User: The target is a TlpA family protein disulfide reductase from a Marinimicrobia bacterium.

Target sequence: MLDSGPVLIDFWALWCAPCMKAMRHLDDLQEKYRDQGLTVLGINLDTERSRSKVRSYIRSKGYGFTVALDPSQESYRRLNGTAMPFTLLVNSTGKIVYRHSGYMPGDEKILESEIQSIITSQERLQ

Starting minibinder: MSPEERRVNKALMILAFIKFDPEDPDDLDPLFPDDFYLITPGGNMRPITAETFAEYFRPFAEFYSEEEREEFRANLRESLREL

Folding the sequences together gives this model.
């Protein structure tokens, strides 16, 4: 069977101040739910010239999730990205169950409830 | 492969599908850009090429049934079209 855990994908860049605030919350969520199968992948959209700055930022923050560098931004454009951060939550069967652009305080609680819903549904099927 | 490595490979598969949307799940001709890199916890950075991604993906694909993989891909494609 496929890994039953939810996958959280977040598009961000160094020039996006709301992204920085959101990423703290993503790190909290990954720490809280990783033993229940949550995976977080951050997709960085900064240009190639900023690669070392992105690495330094991630190293300094000590986040527990993996980041993929995608300066082409092809995935973001294919998703019709309109604002950053842009956050997706994919359940165990491949369905996108949460899509959100931008960050306002409180969004992290909505995202957490969606994560909990996936985990609860997967436990009932097991 | 550790459970953490399997989960990261799943996330990379989702990213690759978003970027390339291949009709044939075994078609790995699309290449990651030369500047496609991963930064793991702790700050280690490494490149991912189409060849290395295929080697990551092959063990993941063998772990799951063909039916499970097709269902996942179909659901993801449908969800992406709703965006």
């Amino acid at each position: 069977m496929l890994d039953s855990g939810p996958v959280l994908i977040d598009f961000w860049a160094l020039w996006c101040a709301p992204c920085m605030k959101a990423m703290r919350h993503l790190d909290d969520l990954q720490e809280k739910y990783r033993d229940q199968g949550l995976t977080v992948l951050g997709i960085n959209l900064d240009t190639e010239r900023s690669r070392s700055k992105v690495r330094s930022y991630i190293r300094s923050k000590g986040y527990g999730f993996t980041v993929a560098l995608d300066p082409s931004q092809e995935s973001y454009r294919r998703l019709n990205g309109t604002a950053m951060p842009f956050t997706l939550l994919v359940n165990s069967t491949g369905k996108i169950v949460y899509r959100h652009s931008g960050y306002m305080p409180g969004d992290e609680k909505i995202l957490e409830s969606e994560i909990q819903s996936i985990i609860t549904s997967q436990e009932r099927l097991q | 492969m550790s459970p953490e490595e399997r989960r990261v490979n799943k996330a990379l598969m989702i990213l690759a599908f978003i970027k390339f949307d291949p009709e044939d799940p075994d078609d790995l001709d699309p290449l990651f850009p030369d500047d496609f890199y991963l930064i793991t916890p702790g700050g280690n950075m490494r490149p991912i090429t189409a060849e290395t991604f295929a080697e990551y993906f092959r063990p993941f694909a063998e772990f799951y049934s063909e039916e499970e993989r097709e269902e996942f891909r179909a659901n993801l494609r449908e969800s992406l079209r709703e965006l």

Advisor: Every structure and outcome here is computed by a prediction model, with nothing measured in a lab.

User: What does Ala11Arg + Asp35Glu do to the binder?

Advisor: The predicted effect is strongly negative. Binder Ala11, in helix 1, rests against target Leu41, whereas arginine lies against target Thr39 and Thr66, and nearby hydrophobic contacts with target Val90 and Ile43 disappear. Glu35, in a binder loop, also brings its negative charge near target Glu48. Crowding and repulsion could both contribute, and the starting design remains the running best.

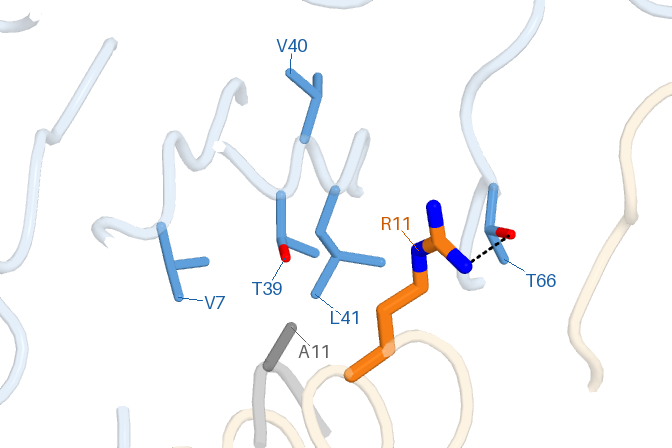
Ala11Arg near target Thr39, Leu41 and Thr66, with the old side chain in gray, the new one in orange and target residues in blue. Throughout, dashed lines are the polar contacts of just the one model drawn; only those that persist from model to model count as bonds in the text.

User: How about Phe20Tyr + Leu76Gln + Leu80Trp?

Advisor: This mutant is computed to be unfavorable. In binder helix 3, Trp80 reaches beyond target Ile96 to Leu79, Phe86, Leu88 and Arg99. However, Gln76 loses leucine's contact with target Ile96 and its backbone hydrogen bond to target Gly94. Binder Tyr20 loses a faint contact with target Arg78, and binder Lys19 loses its salt bridge to target Asp70. The tryptophan's broader reach apparently cannot offset these losses.

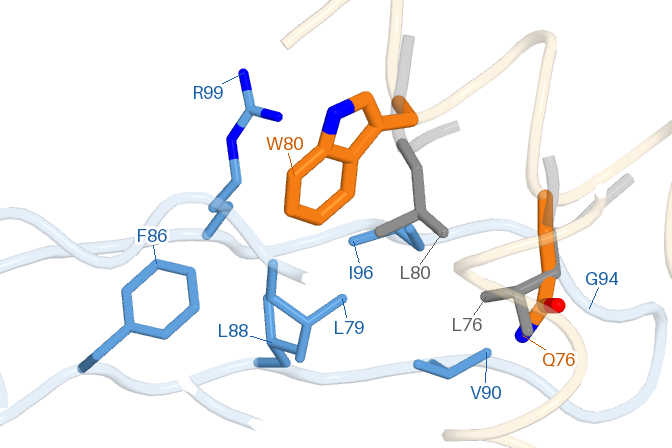
Leu80Trp and Leu76Gln near target Leu79, Gly94 and Ile96, with the old binder laid onto the new pose.

User: And Val8Ala + Lys10Glu + Leu15Met?

Advisor: By the model, it is less likely to bind. All three sit in binder helix 1. Glu10 trades lysine's contacts with target Gly5 and Val7 for Leu2 and Ser4, and may be a poor charge match for target Asp3. Met15 meets target Ile43 just as leucine does, while Ala8 gives up only marginal contacts.

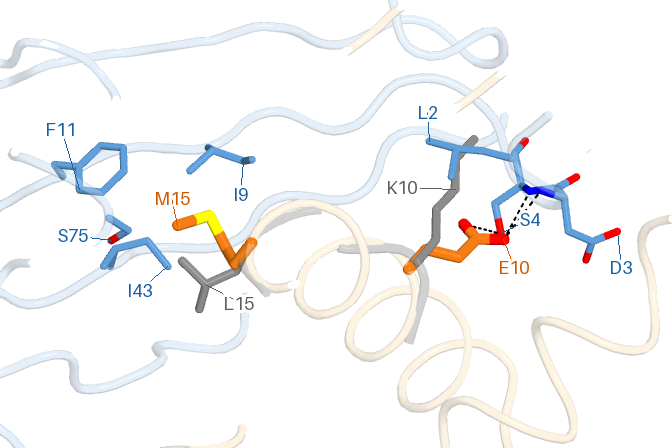
Lys10Glu and Leu15Met with target Leu2, Asp3, Ser4 and Ile43.

User: What happens with Leu15Phe + Phe36Val + Leu38Ile?

Advisor: The predicted effect is positive, making this the running best. Binder Phe15 keeps target Ile43 and extends to Ala68, Asp70 and Ser75. In binder strand 1, Val36 withdraws from target Ala68, while Ile38 retains leucine's contacts with target Thr66 and Ala68. The new ring plausibly fills this patch better, perhaps helped by the smaller Val36, but no mutation is tested alone.

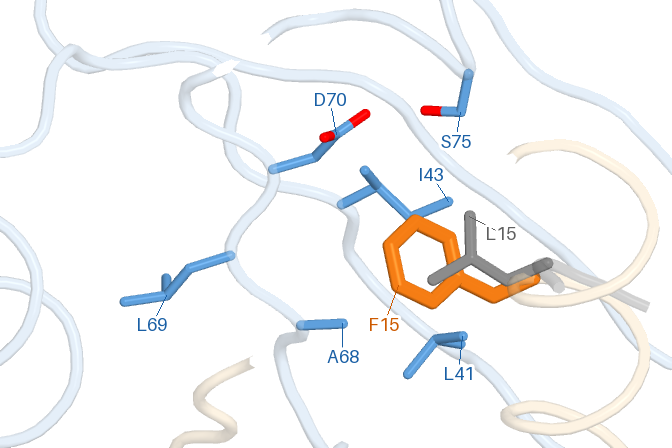
Leu15Phe with target Ile43, Ala68, Asp70 and Ser75.

User: What about Phe32Ile + Phe53Gln?

Advisor: The pair is computed to be favorable and is carried forward. Neither binder position, 32 in a loop or 53 in helix 2, has a lasting contact with the target before or after. Binder Lys19 even loses a hydrogen bond to target Ser72, so the contacts do not explain the gain.

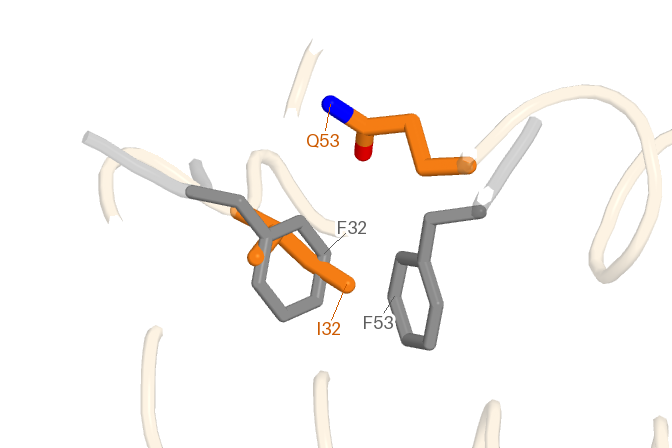
Phe32Ile and Phe53Gln, with no target residue close enough to draw.

User: How does Ile39Gln + Phe72Ile + Leu83Ile fare?

Advisor: It is less likely to bind than the running best, by the model. Binder Gln39 keeps the strand's backbone hydrogen bond to target Val67 and still meets Ile58, but loses target Val54 and Arg55. Binder Ile72 only grazes target Ser92, Thr93 and Gly94, which phenylalanine covers, and binder Ile83 pulls back from target Arg99. Looser packing at all three sites is a likely cause.

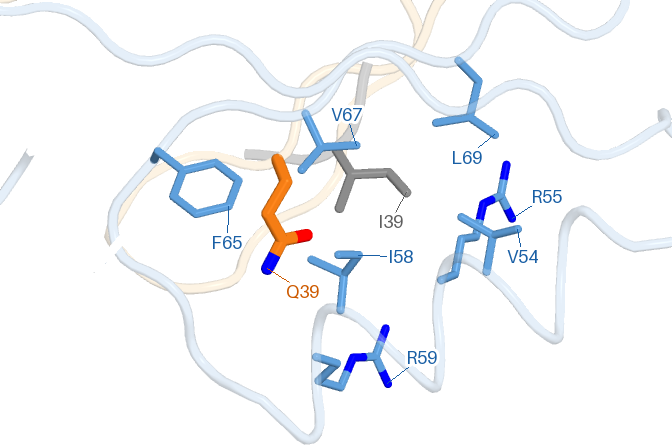
Ile39Gln with target Val54, Arg55, Ile58 and Val67.

User: What is the effect of Leu12Phe + Lys19Arg?

Advisor: The predicted effect is negative. In binder helix 1, Phe12 hardly reaches target Leu41, which leucine sits against. Arg19 preserves the salt bridge to target Asp70 and adds a hydrogen bond to Ser72, but drops the backbone hydrogen bond to target Arg78. Either mutation could be responsible.

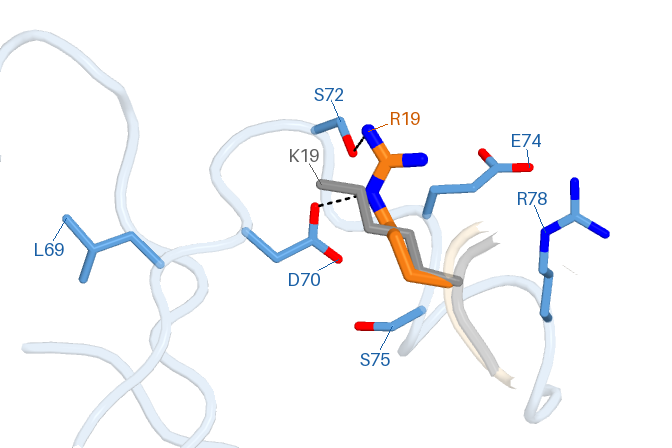
Lys19Arg with target Asp70, Ser72 and Arg78.

User: And Phe15Leu + Lys19Arg?

Advisor: This combination is computed to be unfavorable. Binder Leu15 retains only target Ile43, giving up Ala68, Asp70 and Ser75, which supports a role for the aromatic ring. Here binder Arg19 keeps both the salt bridge to target Asp70 and the backbone bond to target Arg78. Arginine is shared with the previous mutant, though, so it may carry a cost of its own.

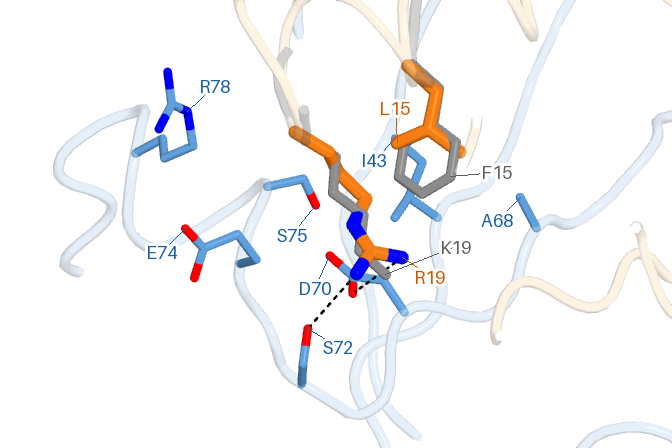
Lys19Arg and Phe15Leu with target Ile43, Ala68, Asp70 and Ser75.

User: What does Leu12His + Met45Phe give?

Advisor: The model makes it less likely to bind. The more polar binder His12 leaves target Leu41 altogether. In binder strand 2, Phe45 still lies along target Arg51 and Arg55 but misses Leu69, which methionine reaches. Both mutations give up a hydrophobic contact, which may account for the decline.

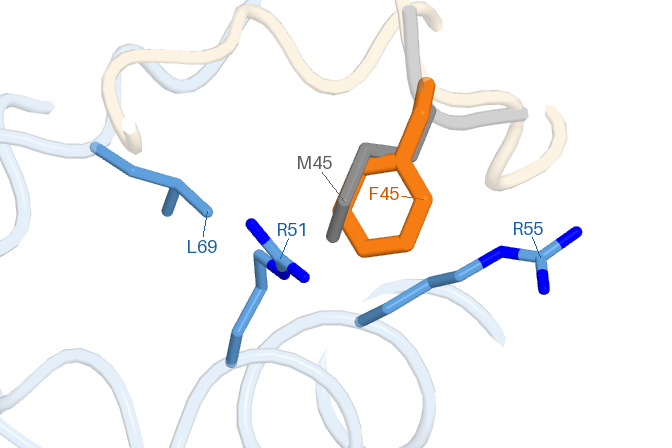
Met45Phe with target Arg51, Arg55 and Leu69.

User: How about Met45Leu + Tyr64Phe?

Advisor: The predicted effect is neutral, and the running best stays. Binder Leu45 also keeps target Arg51 and Arg55 while losing Leu69, and Phe64, in a binder loop, sheds only glancing contacts with target Met1 and Asp3. This suggests that the previous decline owes more to His12 or the bulk of Phe45 than to losing target Leu69.

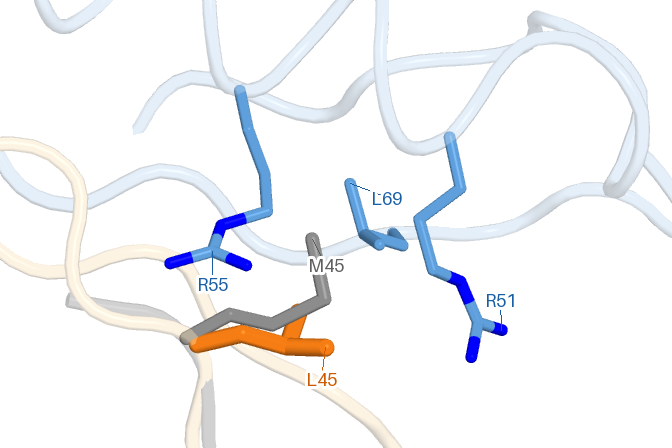
Met45Leu with target Arg51, Arg55 and Leu69.

User: What happens with Pro30Lys + Asp35Asn?

Advisor: This mutant is more likely to bind, by the model, and becomes the running best. Neither binder loop position makes a persistent target contact before or after, though binder Ile38 regains target Thr66. Both mutations make the loop less negative, which might ease repulsion from target Glu48. That fits the result with Glu35, but direct contacts do not establish it.

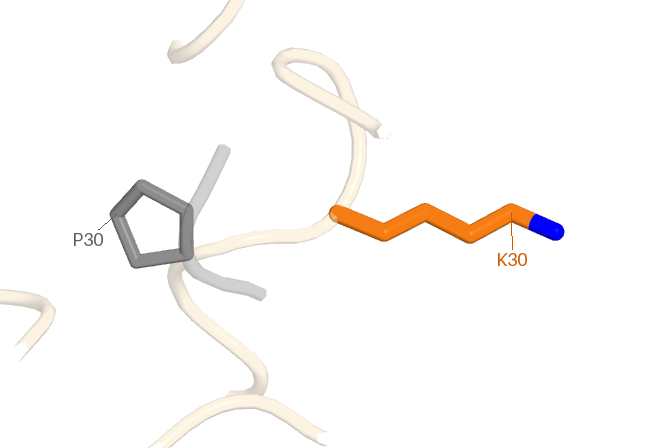
Pro30Lys, with the old binder laid onto the new pose and no target residue close enough to draw.

User: And Phe17Leu + Phe63Tyr?

Advisor: The computed outcome is essentially unchanged, so neither mutation is kept. In place of phenylalanines that make no stable target contact, binder Leu17 gains a backbone hydrogen bond to target Arg78, and binder Tyr63 brushes target Asp3. These small additions, from helices 1 and 2, seem to matter little.

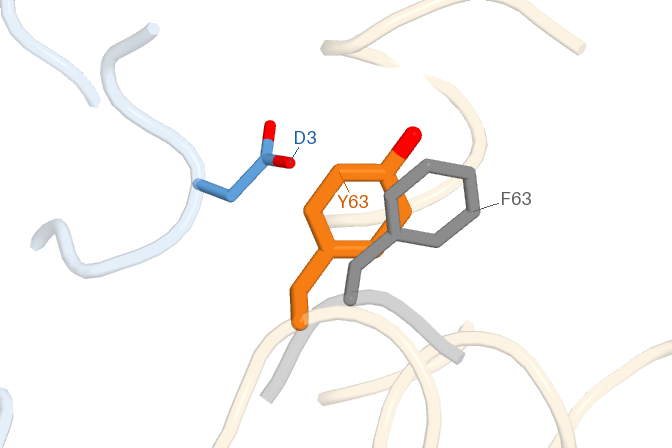
Phe63Tyr beside target Asp3.

User: What about Lys19Leu + Ile48Phe?

Advisor: It is computed to be highly unfavorable. Binder Leu19 lies against target Glu74 and Ser75 and keeps the backbone bond to Arg78, but cannot form the salt bridge to target Asp70. An uncharged side chain probably suits this acidic patch poorly. Binder position 48, in strand 2, stays off the target, although a larger residue there could disturb the fold.

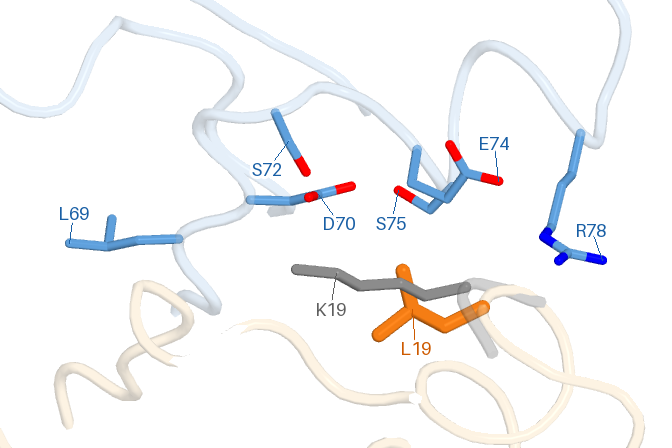
Lys19Leu with target Asp70, Glu74, Ser75 and Arg78.

User: How does Pro25Ala + Phe57Ala do?

Advisor: The predicted effect is negative. Neither binder residue, Pro25 in a loop or Phe57 in helix 2, engages the target, and neither alanine does. The contacts leave this result unexplained, though losing a rigid proline and a large hydrophobic side chain might loosen the binder itself.

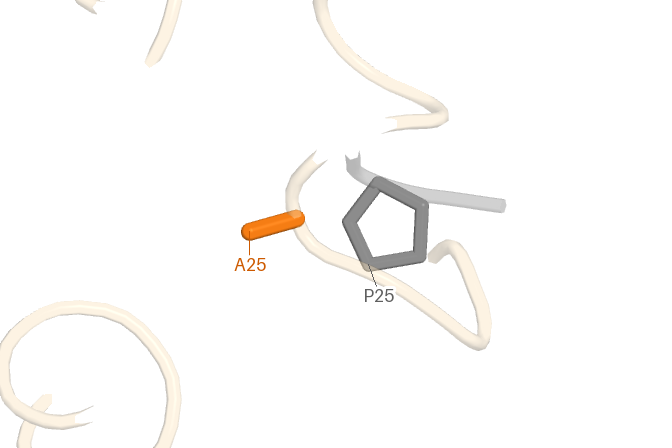
Pro25Ala, with no target residue close enough to draw.

User: What is the outcome for Ala11Val + Phe72Tyr + Leu76Phe?

Advisor: By the model, it is far less likely to bind, despite added contacts. Binder Val11 gains target Thr66, binder Phe76 gains target Leu79 and Val90, and binder Tyr72 keeps phenylalanine's partners. Meanwhile, binder Glu4 loses its salt bridge to target Arg34, and binder Arg7 comes near that same positive side chain. The extra bulk may shift helix 1, consistent with the result for Arg11.

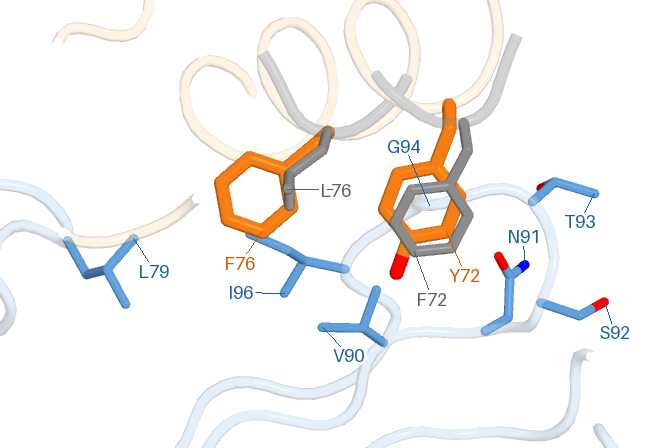
Phe72Tyr and Leu76Phe with target Leu79, Val90, Thr93, Gly94 and Ile96.

User: And Arg7Leu + Ile39Thr + Glu71Ser?

Advisor: The predicted effect is large and negative. Binder Leu7 meets target Thr39 but forfeits arginine's salt bridge to target Asp3 and hydrogen bonds to the backbone of Arg34 and Gly37. Binder Thr39 hydrogen-bonds to the target backbone yet abandons target Val54, Arg55, Ile58 and Leu69. Binder position 71 skims target Thr93 either way, so the other two mutations are the likelier causes.

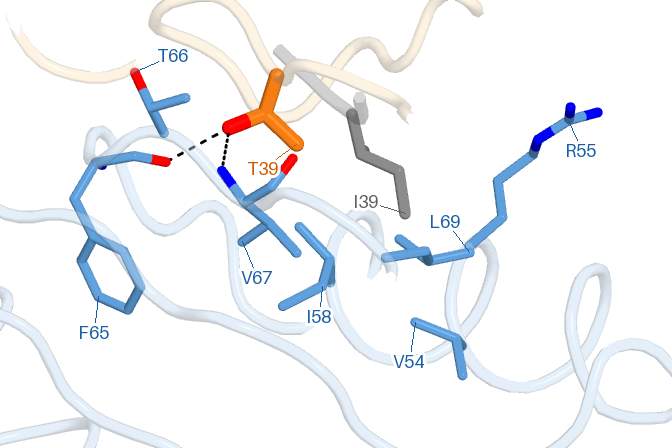
Ile39Thr with target Val54, Arg55, Ile58, Val67 and Leu69.

User: What does Phe20Leu + Glu68Lys + Asn75Phe do?

Advisor: This mutant is computed to be strongly unfavorable. In binder helix 3, Lys68 loses glutamate's hydrogen bond to the backbone of target Met1. Binder Phe75 reaches target Ile96 but cannot replace asparagine's bond to the backbone of target Thr93. Binder position 20 remains marginal at target Arg78. The lost polar anchors may explain the drop, along with weakened helix 1 contacts at target Arg34.

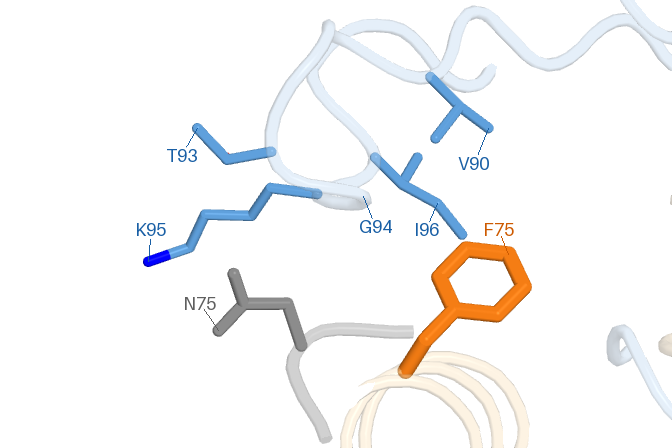
Asn75Phe with target Thr93, Gly94, Lys95 and Ile96.

User: Which design is best overall?

Advisor: It carries Leu15Phe + Pro30Lys + Phe32Ile + Asp35Asn + Phe36Val + Leu38Ile + Phe53Gln. It is far more likely to bind than the start, by the model, and its interface is predicted with confidence.

Final sequence: MSPEERRVNKALMIFAFIKFDPEDPDDLDKLIPDNVYIITPGGNMRPITAETQAEYFRPFAEFYSEEEREEFRANLRESLREL

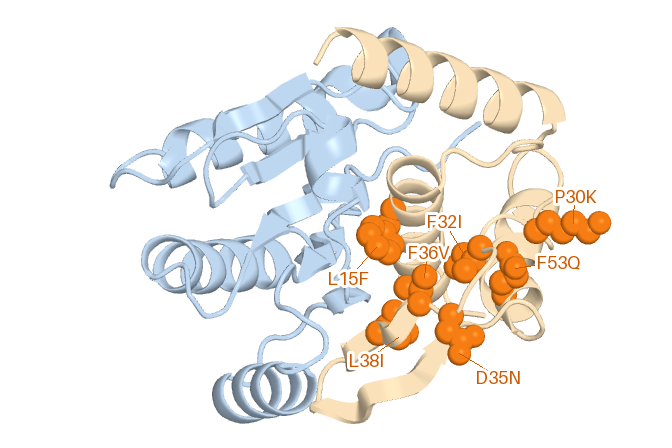
The final complex, with the target in pale blue, the binder in pale orange and side chains that differ from the start as orange spheres.

User: What does this target want from a binder?

Advisor: Since mutations come in groups, each preference is an inference. In binder helix 1, the predictions favor a small Ala11 and an aliphatic Leu12 against target Leu41, and an aromatic Phe15 over target Ile43 and Ala68. Positively charged Arg7 and Lys19 flank them, pairing with target Asp3 and Asp70.

In binder strand 1, they favor backbone pairing from Tyr37 and Ile39 to target Leu69 and Val67, with the hydrophobic Ile39 side chain against target Val54 and Ile58. Binder position 45 accepts methionine or leucine. In helix 3, they favor Phe72 over target Ser92 to Gly94, Leu76 against target Ile96, and polar Glu68 and Asn75 bonding to the target backbone.

The predictions argue against enlarging binder position 11, placing polar residues at 12, 39 or 76, removing the positive charge at 7 or 19, and probably keeping an acidic residue at 35. More contacts alone do not ensure a better predicted outcome, and residues away from the interface can move it in either direction.